Biochemist: The target is a DUF6504 domain-containing protein from Bacillota: MRLVDRPISVAAPGGRPAAFTWRGRTLTVGAVLEVWADTGEWWRGEPEKIFYRLTAAGGLYELYFEPSSAGWHLYKVYD

The starting antibody Fv, numbered sequentially along each chain, is: VH: EVQLVESGGGLVQPGGSLRLSCAASGFTISDYLMHWVRQAPGKGLEWVASIYAGASVTYYADSVKGRFTISADTSKNTAYLQMNSLRAEDTAVYYCAREKVGSYSGRGMDYWGQGTLVTVSS VL: DIQMTQSPSSLSASVGDRVTITCRASQSDFIVVAWYQQKPGKAPKLLIYSNSNLQSGVPSRFSGSRSGTDFTLTISSLQPEDFATYYCQQTFHVLNGVYTFGQGTKVEIK

Structure prediction before any mutation:
């Protein structure tokens, strides 16, 4: 497992990740295994981060979405 | 200049088929989410299907799953909607639209075509 | 499934009025909303994305906000060209990869 925490490009129709680009390669999401939220500043009525654990190209990855910026990050890569 | 031009609409009987085309110019469709959105006469907007050709990923509304197929030909910069087993409730103006893909999501559908009318009637 | 319920379904207003349109999500899940303007016989035009961001080329009299499950489009001073139908759209949901439009709000001249 490697912590990455870098911005990445994600195709996410309706908010569900379908593909992301990492190291110049576009990886198609196989399955979303788990979704959870970091509630951070929950008193504002939105989570700080929404995490997705998913499979792509035979690997295991964690992405997160930041509601405040509407941005995506690659959080972890599992070797 | 970004443009989207839909074609292929027309009159068809229930149970029939049509293929809609969305010719794009001013951008490369494989870099975007491409959508079909329909609007029945006098009604609101309804999302139908999406494709991200960059990863060959497709999504469908429950109302059209199994009957409609979205596809793209990146060499022609054109998206398609194959509509089979058409029903009266599929009667609508069909728009194609794009949505940016990148490190930010929820950008909305920033460019739309002018639509093509599909009428399903006996 | 998330339903987006717009209110009012129609309203009458005069040039210069402040107009507010609300879109309510049926569930408390986090969502992101876009707003569109549509004139008769024309395709929709994106006004607001990600709840509150103004699309390029849209006048600053348009603004969007969120409070809980309520999403609001505001026109601070209505202009003659603003008489149209307005739609909200859910563009992000944590579990469902679908897009949902509100039923529309028609803004008419008083």
């Amino acid at each position: 497992m490697r912590l990455v925490d870098r911005p990445i490009s994600v195709a996410a129709p309706g908010g569900r990740p379908a593909a992301f680009t990492w190291r110049g390669r576009t990886l198609t999401v196989g399955a979303v295994l788990e979704v959870w939220a970091d509630t951070g500043e929950w008193w504002r009525g939105e989570p700080e981060k929404i995490f997705y654990r998913l499979t792509a190209a035979g690997g295991l990855y964690e992405l997160y979405f930041e509601p405040s910026s509407a941005g995506w990050h690659l959080y972890k890569v599992y070797d | 200049e970004v443009q989207l031009v839909e074609s292929g609409g027309g009159l068809v009987q229930p149970g029939g088929s049509l293929r809609l085309s969305c010719a794009a110019s001013g951008f490369t469709i494989s870099d975007y989410l491409m959508h079909w959105v329909r609007q029945a006469p006098g009604k609101g907007l309804e999302w139908v299907a999406s494709i991200y050709a960059g990863a060959s990923v497709t999504y469908y509304a429950d109302s059209v799953k199994g009957r409609f197929t979205i596809s793209a030909d990146t060499s022609k910069n054109t998206a398609y909607l194959q509509m089979n087993s058409l029903r009266a409730e599929d009667t609508a103006v069909y728009y194609c639209a794009r949505e940016k893909v990148g490190s930010y999501s929820g950008r909305g559908m920033d460019y739309w075509g002018q639509g093509t009318l599909v009428t399903v009637s006996s | 499934d998330i339903q987006m319920t717009q209110s009012p379904s129609s309203l009458s207003a005069s040039v210069g009025d402040r107009v507010t349109i609300t879109c309510r999500a049926s569930q408390s899940d986090f969502i992101v909303v876009a707003w569109y303007q549509q004139k008769p016989g024309k395709a929709p035009k994106l006004l607001i994305y990600s709840n509150s961001n103004l699309q390029s080329g849209v006048p600053s009299r348009f603004s969007g906000s969120r409070s809980g499950t309520d999403f609001t489009l505001t026109i601070s001073s209505l202009q003659p060209e603003d008489f149209a139908t307005y739609y909200c759209q859910q563009t992000f949901h944590v579990l469902n990869g679908v897009y949902t439009f509100g039923q529309g709000t028609k803004v008419e001249i008083k």

Structural biologist: All structures and binding effects here are computed rather than measured.

Biochemist: What does light-chain F92N, in CDR-L3, do?

Structural biologist: It ranks worse than the start. Phe92 rests against the target's Gly15, Phe65 and Trp72, whereas the asparagine design has no reliable placement. A small polar amide is probably a poor partner for that aromatic patch.

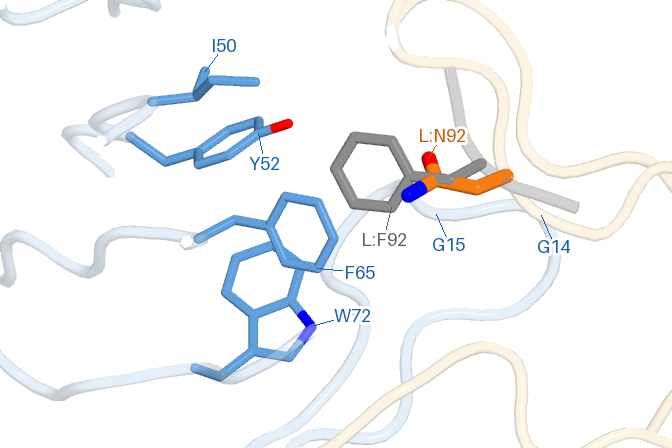
Light-chain F92N, with the old side chain gray, the new one orange, and target residues including Phe65 and Trp72 blue. Dashes in these pictures mark polar contacts in a single prediction; the text counts only contacts that most of the models share.

Biochemist: What about heavy-chain V57D with light-chain N53L, G97F and Y99R?

Structural biologist: The modelled interface improves, making this the best design so far. In CDR-L2, Leu53 reaches target Ser68 and Ser69, where asparagine had no lasting contact. In CDR-L3, Phe97 lies against target Gly14 and forms a backbone hydrogen bond with it, replacing glycine's glancing contacts, while Arg99 gives up tyrosine's hold on target Pro13 and Gly14. In CDR-H2, Asp57 loses valine's contact with target Ala18 and only grazes Pro13.

The antibody also shifts. Heavy-chain Tyr52 moves from target Ala11 and Ala19 to Pro13, and heavy-chain Ala55 loses its hydrogen bond to target Thr28. This design alone cannot tell us which substitution helps.

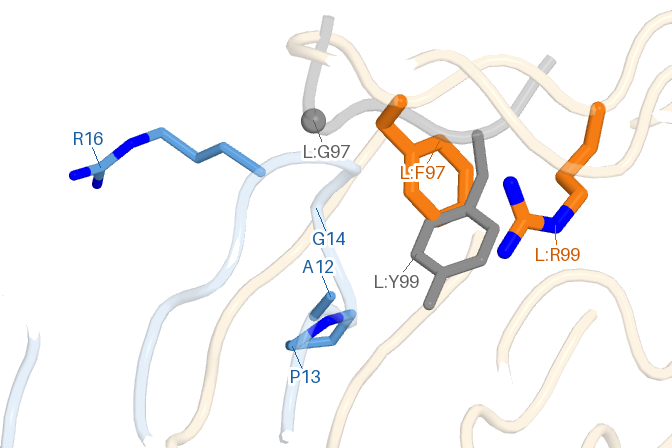
Light-chain G97F and Y99R beside target Pro13, Gly14 and Arg16.

Biochemist: And adding light-chain V94A, in CDR-L3?

Structural biologist: It comes out ahead in the prediction and is carried forward. Valine touched target Val35 and Ile50. Alanine instead sits against target Tyr52, keeps the backbone hydrogen bond to it, and adds one to the backbone of Arg16. Light-chain Phe30 and Leu95 now meet target Val35. The smaller side chain may let the loop settle closer.

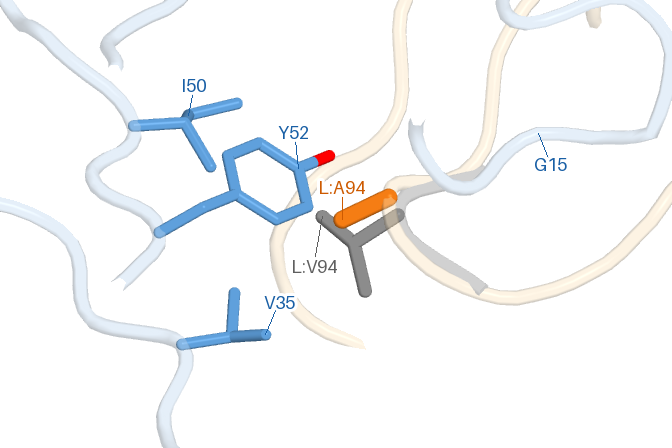
Light-chain V94A with target Val35, Ile50 and Tyr52.

Biochemist: How do heavy-chain Y59R and G102N fare together with light-chain L53R and A94P?

Structural biologist: That design ranks far worse than the best design so far and cannot be placed with confidence. Previously, heavy-chain Tyr59 met target Gly14, heavy-chain Gly102 skimmed the target strand around Val10, and light-chain Leu53 covered target Ser68 to Ala70. Proline at light-chain 94 removes a backbone NH and restricts a hydrogen-bonded loop, which could hurt, but any of the four may be responsible.

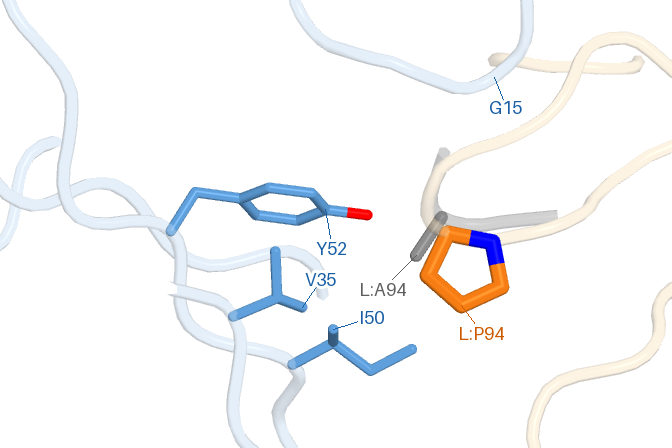
Light-chain A94P with target Gly15, Val35, Ile50 and Tyr52.

Biochemist: What happens with light-chain A94I alone?

Structural biologist: It is a poorer predicted binder, so alanine stays. Isoleucine touches target Val35 and Ile50, as valine did, and keeps the hydrogen bond to Tyr52 but loses the one to Arg16. Light-chain Phe30 and Val32 lose contacts too. Both branched residues trail alanine, suggesting that backbone fit matters more here than added hydrophobic surface.

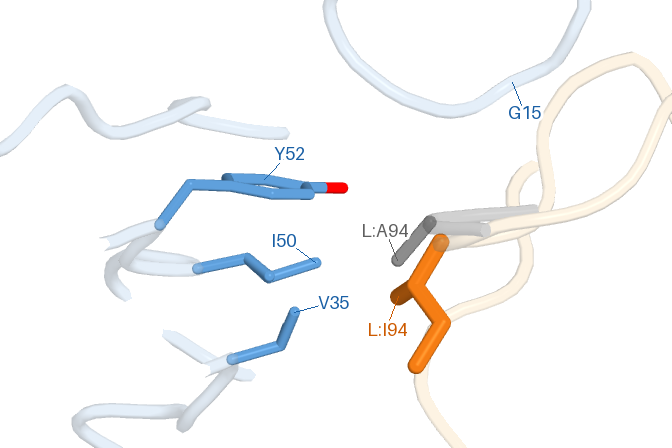
Light-chain A94I near target Val35, Ile50 and Tyr52.

Biochemist: And light-chain F97G, restoring the original glycine?

Structural biologist: It scores below the best design so far. The backbone hydrogen bond to target Gly14 survives, but the ring's contacts with Pro13 and Gly14 go. New contacts elsewhere, including a hydrogen bond from light-chain Arg99 to target Pro13, do not compensate. The ring itself therefore seems useful, plausibly because proline and glycine offer it an accessible surface to lie on.

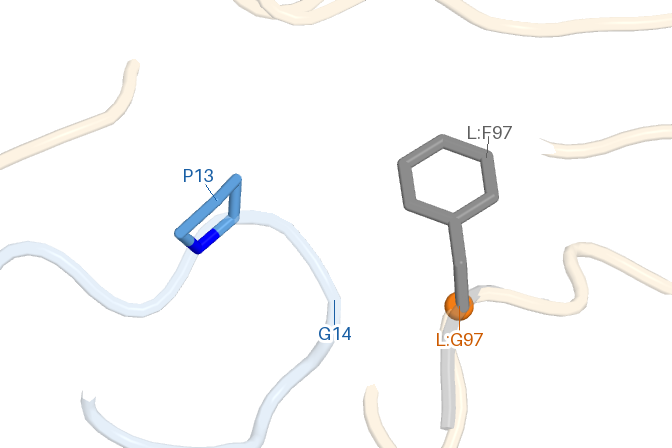
Light-chain F97G beside target Pro13 and Gly14.

Biochemist: What does heavy-chain R107N do in CDR-H3?

Structural biologist: The modelled interface deteriorates sharply, leaving no dependable pose. Arg107 has no persistent contact with the target, so the contacts do not explain this result.

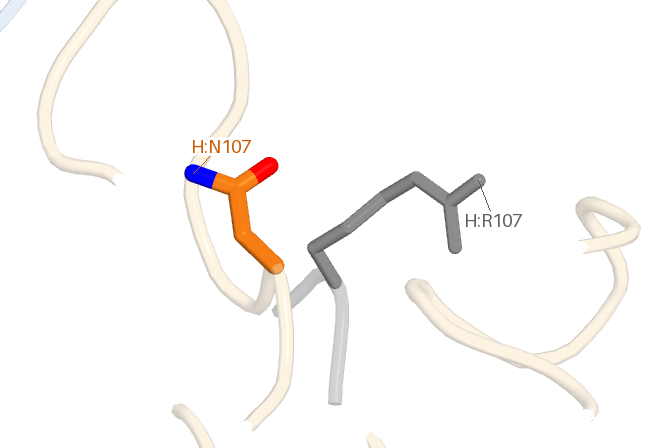
Heavy-chain R107N, with no target residue near enough to draw.

Biochemist: How about light-chain F92L?

Structural biologist: It falls far behind in the prediction. Phenylalanine leans on target Phe65 and Trp72, and with leucine the antibody's position becomes uncertain. Leucine is still hydrophobic, so this patch appears to call for something more, probably a broad, flat ring.

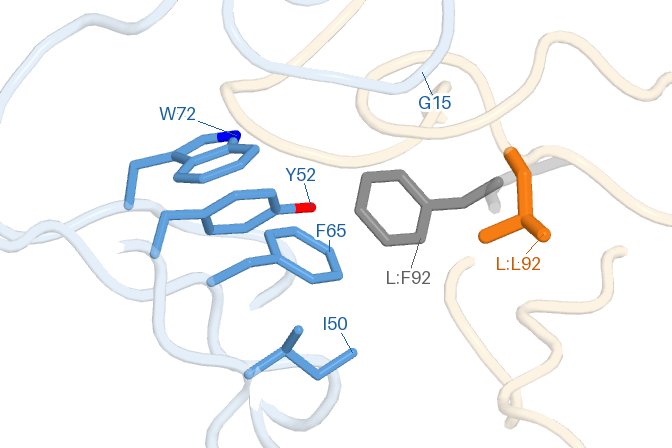
Light-chain F92L laid onto the earlier design's pose, near target Phe65 and Trp72.

Biochemist: And heavy-chain L33F, in CDR-H1?

Structural biologist: That is a much poorer predicted binder. Leu33 fits against target Pro13, but the phenylalanine design finds no convincing arrangement. Although aromatic rings often pair well with proline, this one may be too large or rigid for the space.

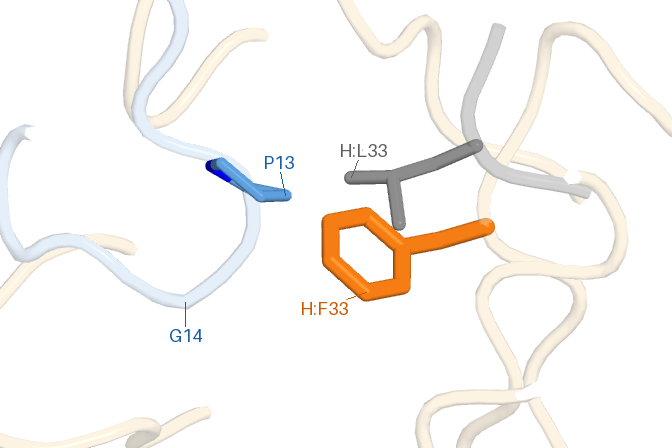
Heavy-chain L33F beside target Pro13 and Gly14.

Biochemist: What comes of light-chain S50W, in CDR-L2?

Structural biologist: It ranks far worse. Serine hydrogen-bonds to the backbone of target Pro67 and touches Ala70; with tryptophan, no trustworthy pose emerges. The substitution removes the hydroxyl and probably crowds that target loop.

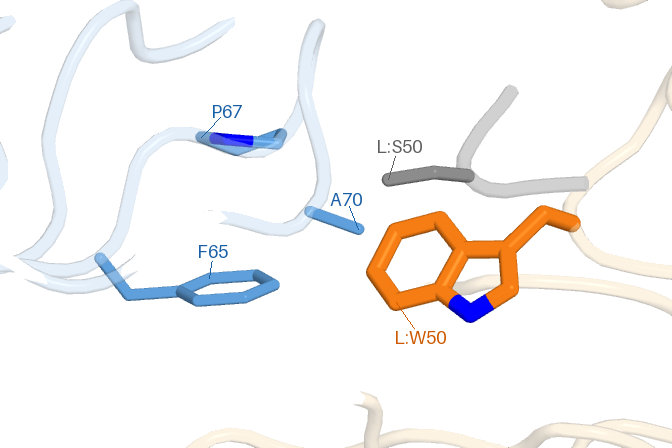
Light-chain S50W with target Phe65, Pro67 and Ala70.

Biochemist: And light-chain F92W?

Structural biologist: It ranks better and becomes the best design so far. Tryptophan keeps the contacts with target Phe65 and Trp72, reaches Ile50, and hydrogen-bonds to the backbone of Gly15, although light-chain Ala94 no longer rests against target Tyr52. The indole offers both a wider aromatic face and an NH donor, which may explain why it outdoes phenylalanine while asparagine and leucine fall short.

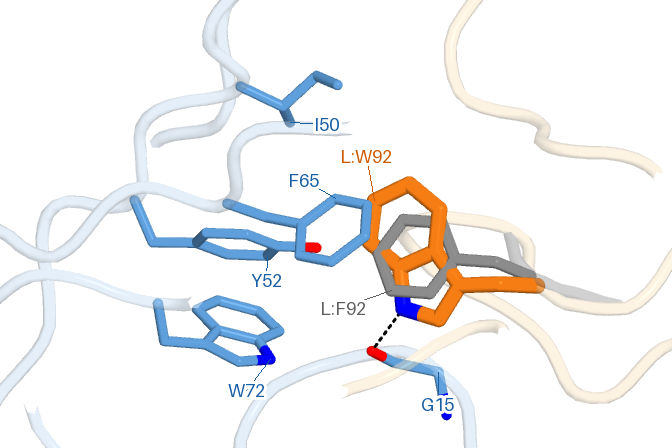
Light-chain F92W among target Gly15, Ile50, Phe65 and Trp72.

Biochemist: What about heavy-chain G102K, in CDR-H3?

Structural biologist: It scores far below the best design so far. Glycine only brushes target Val10 and Ala11, yet the lysine design has no reliable placement. There may be little room beside that strand, or the loop may need glycine's flexibility. Either would fit the earlier design containing G102N, though that had other substitutions.

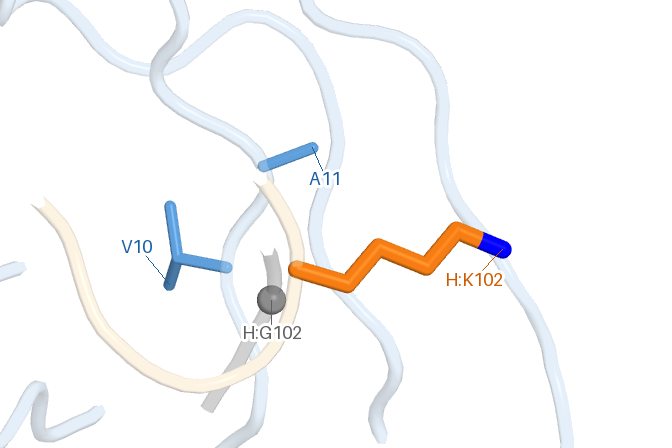
Heavy-chain G102K next to target Val10 and Ala11.

Biochemist: How does heavy-chain L33P do with light-chain A94M, N96L and R99A?

Structural biologist: The modelled interface deteriorates greatly, and the pose is unresolved. Beforehand, heavy-chain Leu33 met target Pro13, and light-chain Ala94 hydrogen-bonded to target Arg16 and Tyr52. Light-chain Asn96 and Arg99 merely skirted the target loop from Pro13 to Gly15. Proline might distort CDR-H1 and methionine might crowd CDR-L3, but the effects cannot be separated.

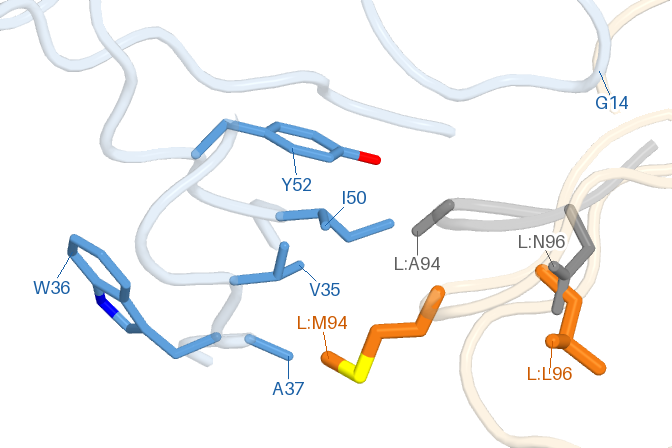
Light-chain A94M and N96L with target Gly14, Val35, Ile50 and Tyr52.

Biochemist: And light-chain L95W, in CDR-L3?

Structural biologist: It is a far poorer predicted binder. Leucine touches target Val35 and makes a backbone hydrogen bond to Arg16. Tryptophan contacts both residues but loses that bond, and light-chain Phe30 comes away from target Trp36. The extra bulk may push the loop out of position.

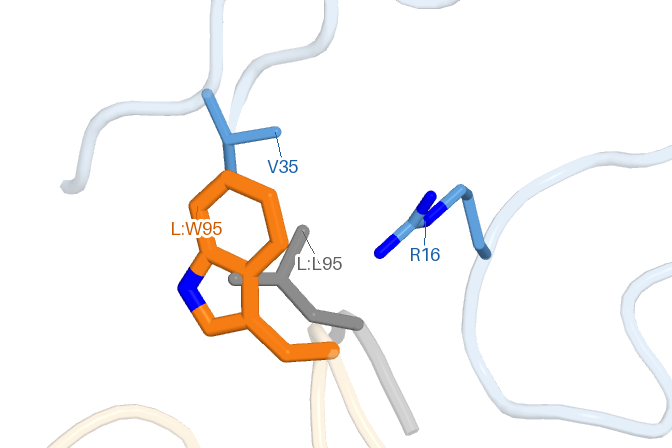
Light-chain L95W beside target Arg16 and Val35.

Biochemist: What does light-chain Y49I do, in the framework?

Structural biologist: It comes out far behind in the prediction. Tyr49 lies against target Ala70, and with isoleucine the complex cannot be modelled confidently. A shorter, branched side chain probably cannot supply the same flat surface.

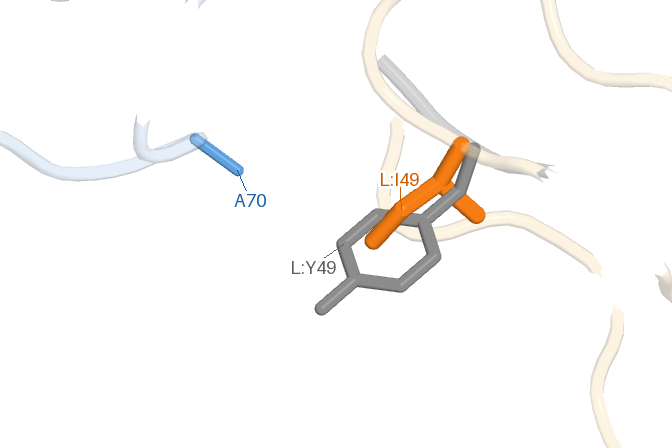
Light-chain Y49I laid onto the earlier design's pose, near target Ala70.

Biochemist: Which design is best overall?

Structural biologist: The one carrying heavy-chain V57D and light-chain N53L, F92W, V94A, G97F and Y99R. It ranks far better than the start, with moderate confidence in its predicted interface. Its sequence is: VH: EVQLVESGGGLVQPGGSLRLSCAASGFTISDYLMHWVRQAPGKGLEWVASIYAGASDTYYADSVKGRFTISADTSKNTAYLQMNSLRAEDTAVYYCAREKVGSYSGRGMDYWGQGTLVTVSS VL: DIQMTQSPSSLSASVGDRVTITCRASQSDFIVVAWYQQKPGKAPKLLIYSNSLLQSGVPSRFSGSRSGTDFTLTISSLQPEDFATYYCQQTWHALNFVRTFGQGTKVEIK

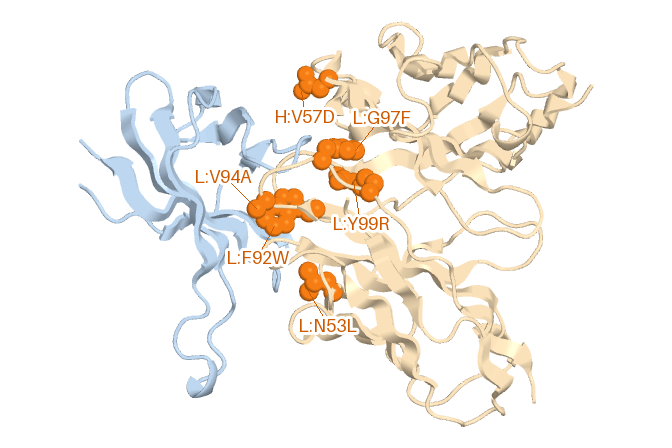
The final complex, with the target pale blue, the binder pale orange, and side chains that differ from the start as orange spheres.

Biochemist: So what does this target want from a binder?

Structural biologist: The predictions favor a closely fitted CDR-L3. In the light chain, that means tryptophan at 92 against target Ile50, Phe65 and Trp72, and a ring at 97 over target Gly14. Between them, a small Ala94 and a medium-sized Leu95 allow backbone hydrogen bonds to target Arg16.

Light-chain Tyr49, Ser50 and Leu53 give the target's Pro67 to Ala70 stretch a flat ring, a small hydrogen-bond donor and a hydrophobic contact. Heavy-chain Leu33 suits target Pro13, and heavy-chain Gly102 and Arg107 are best kept despite little or no contact. Light-chain Phe30 and heavy-chain Tyr104 and Ser105 also line the interface, though no substitution tests them.

The predictions argue against non-aromatic residues at light-chain 92, branching at light-chain 94 and losing the ring at light-chain 49. They also disfavor added bulk at light-chain 50 and 95 or heavy-chain 33 and 102.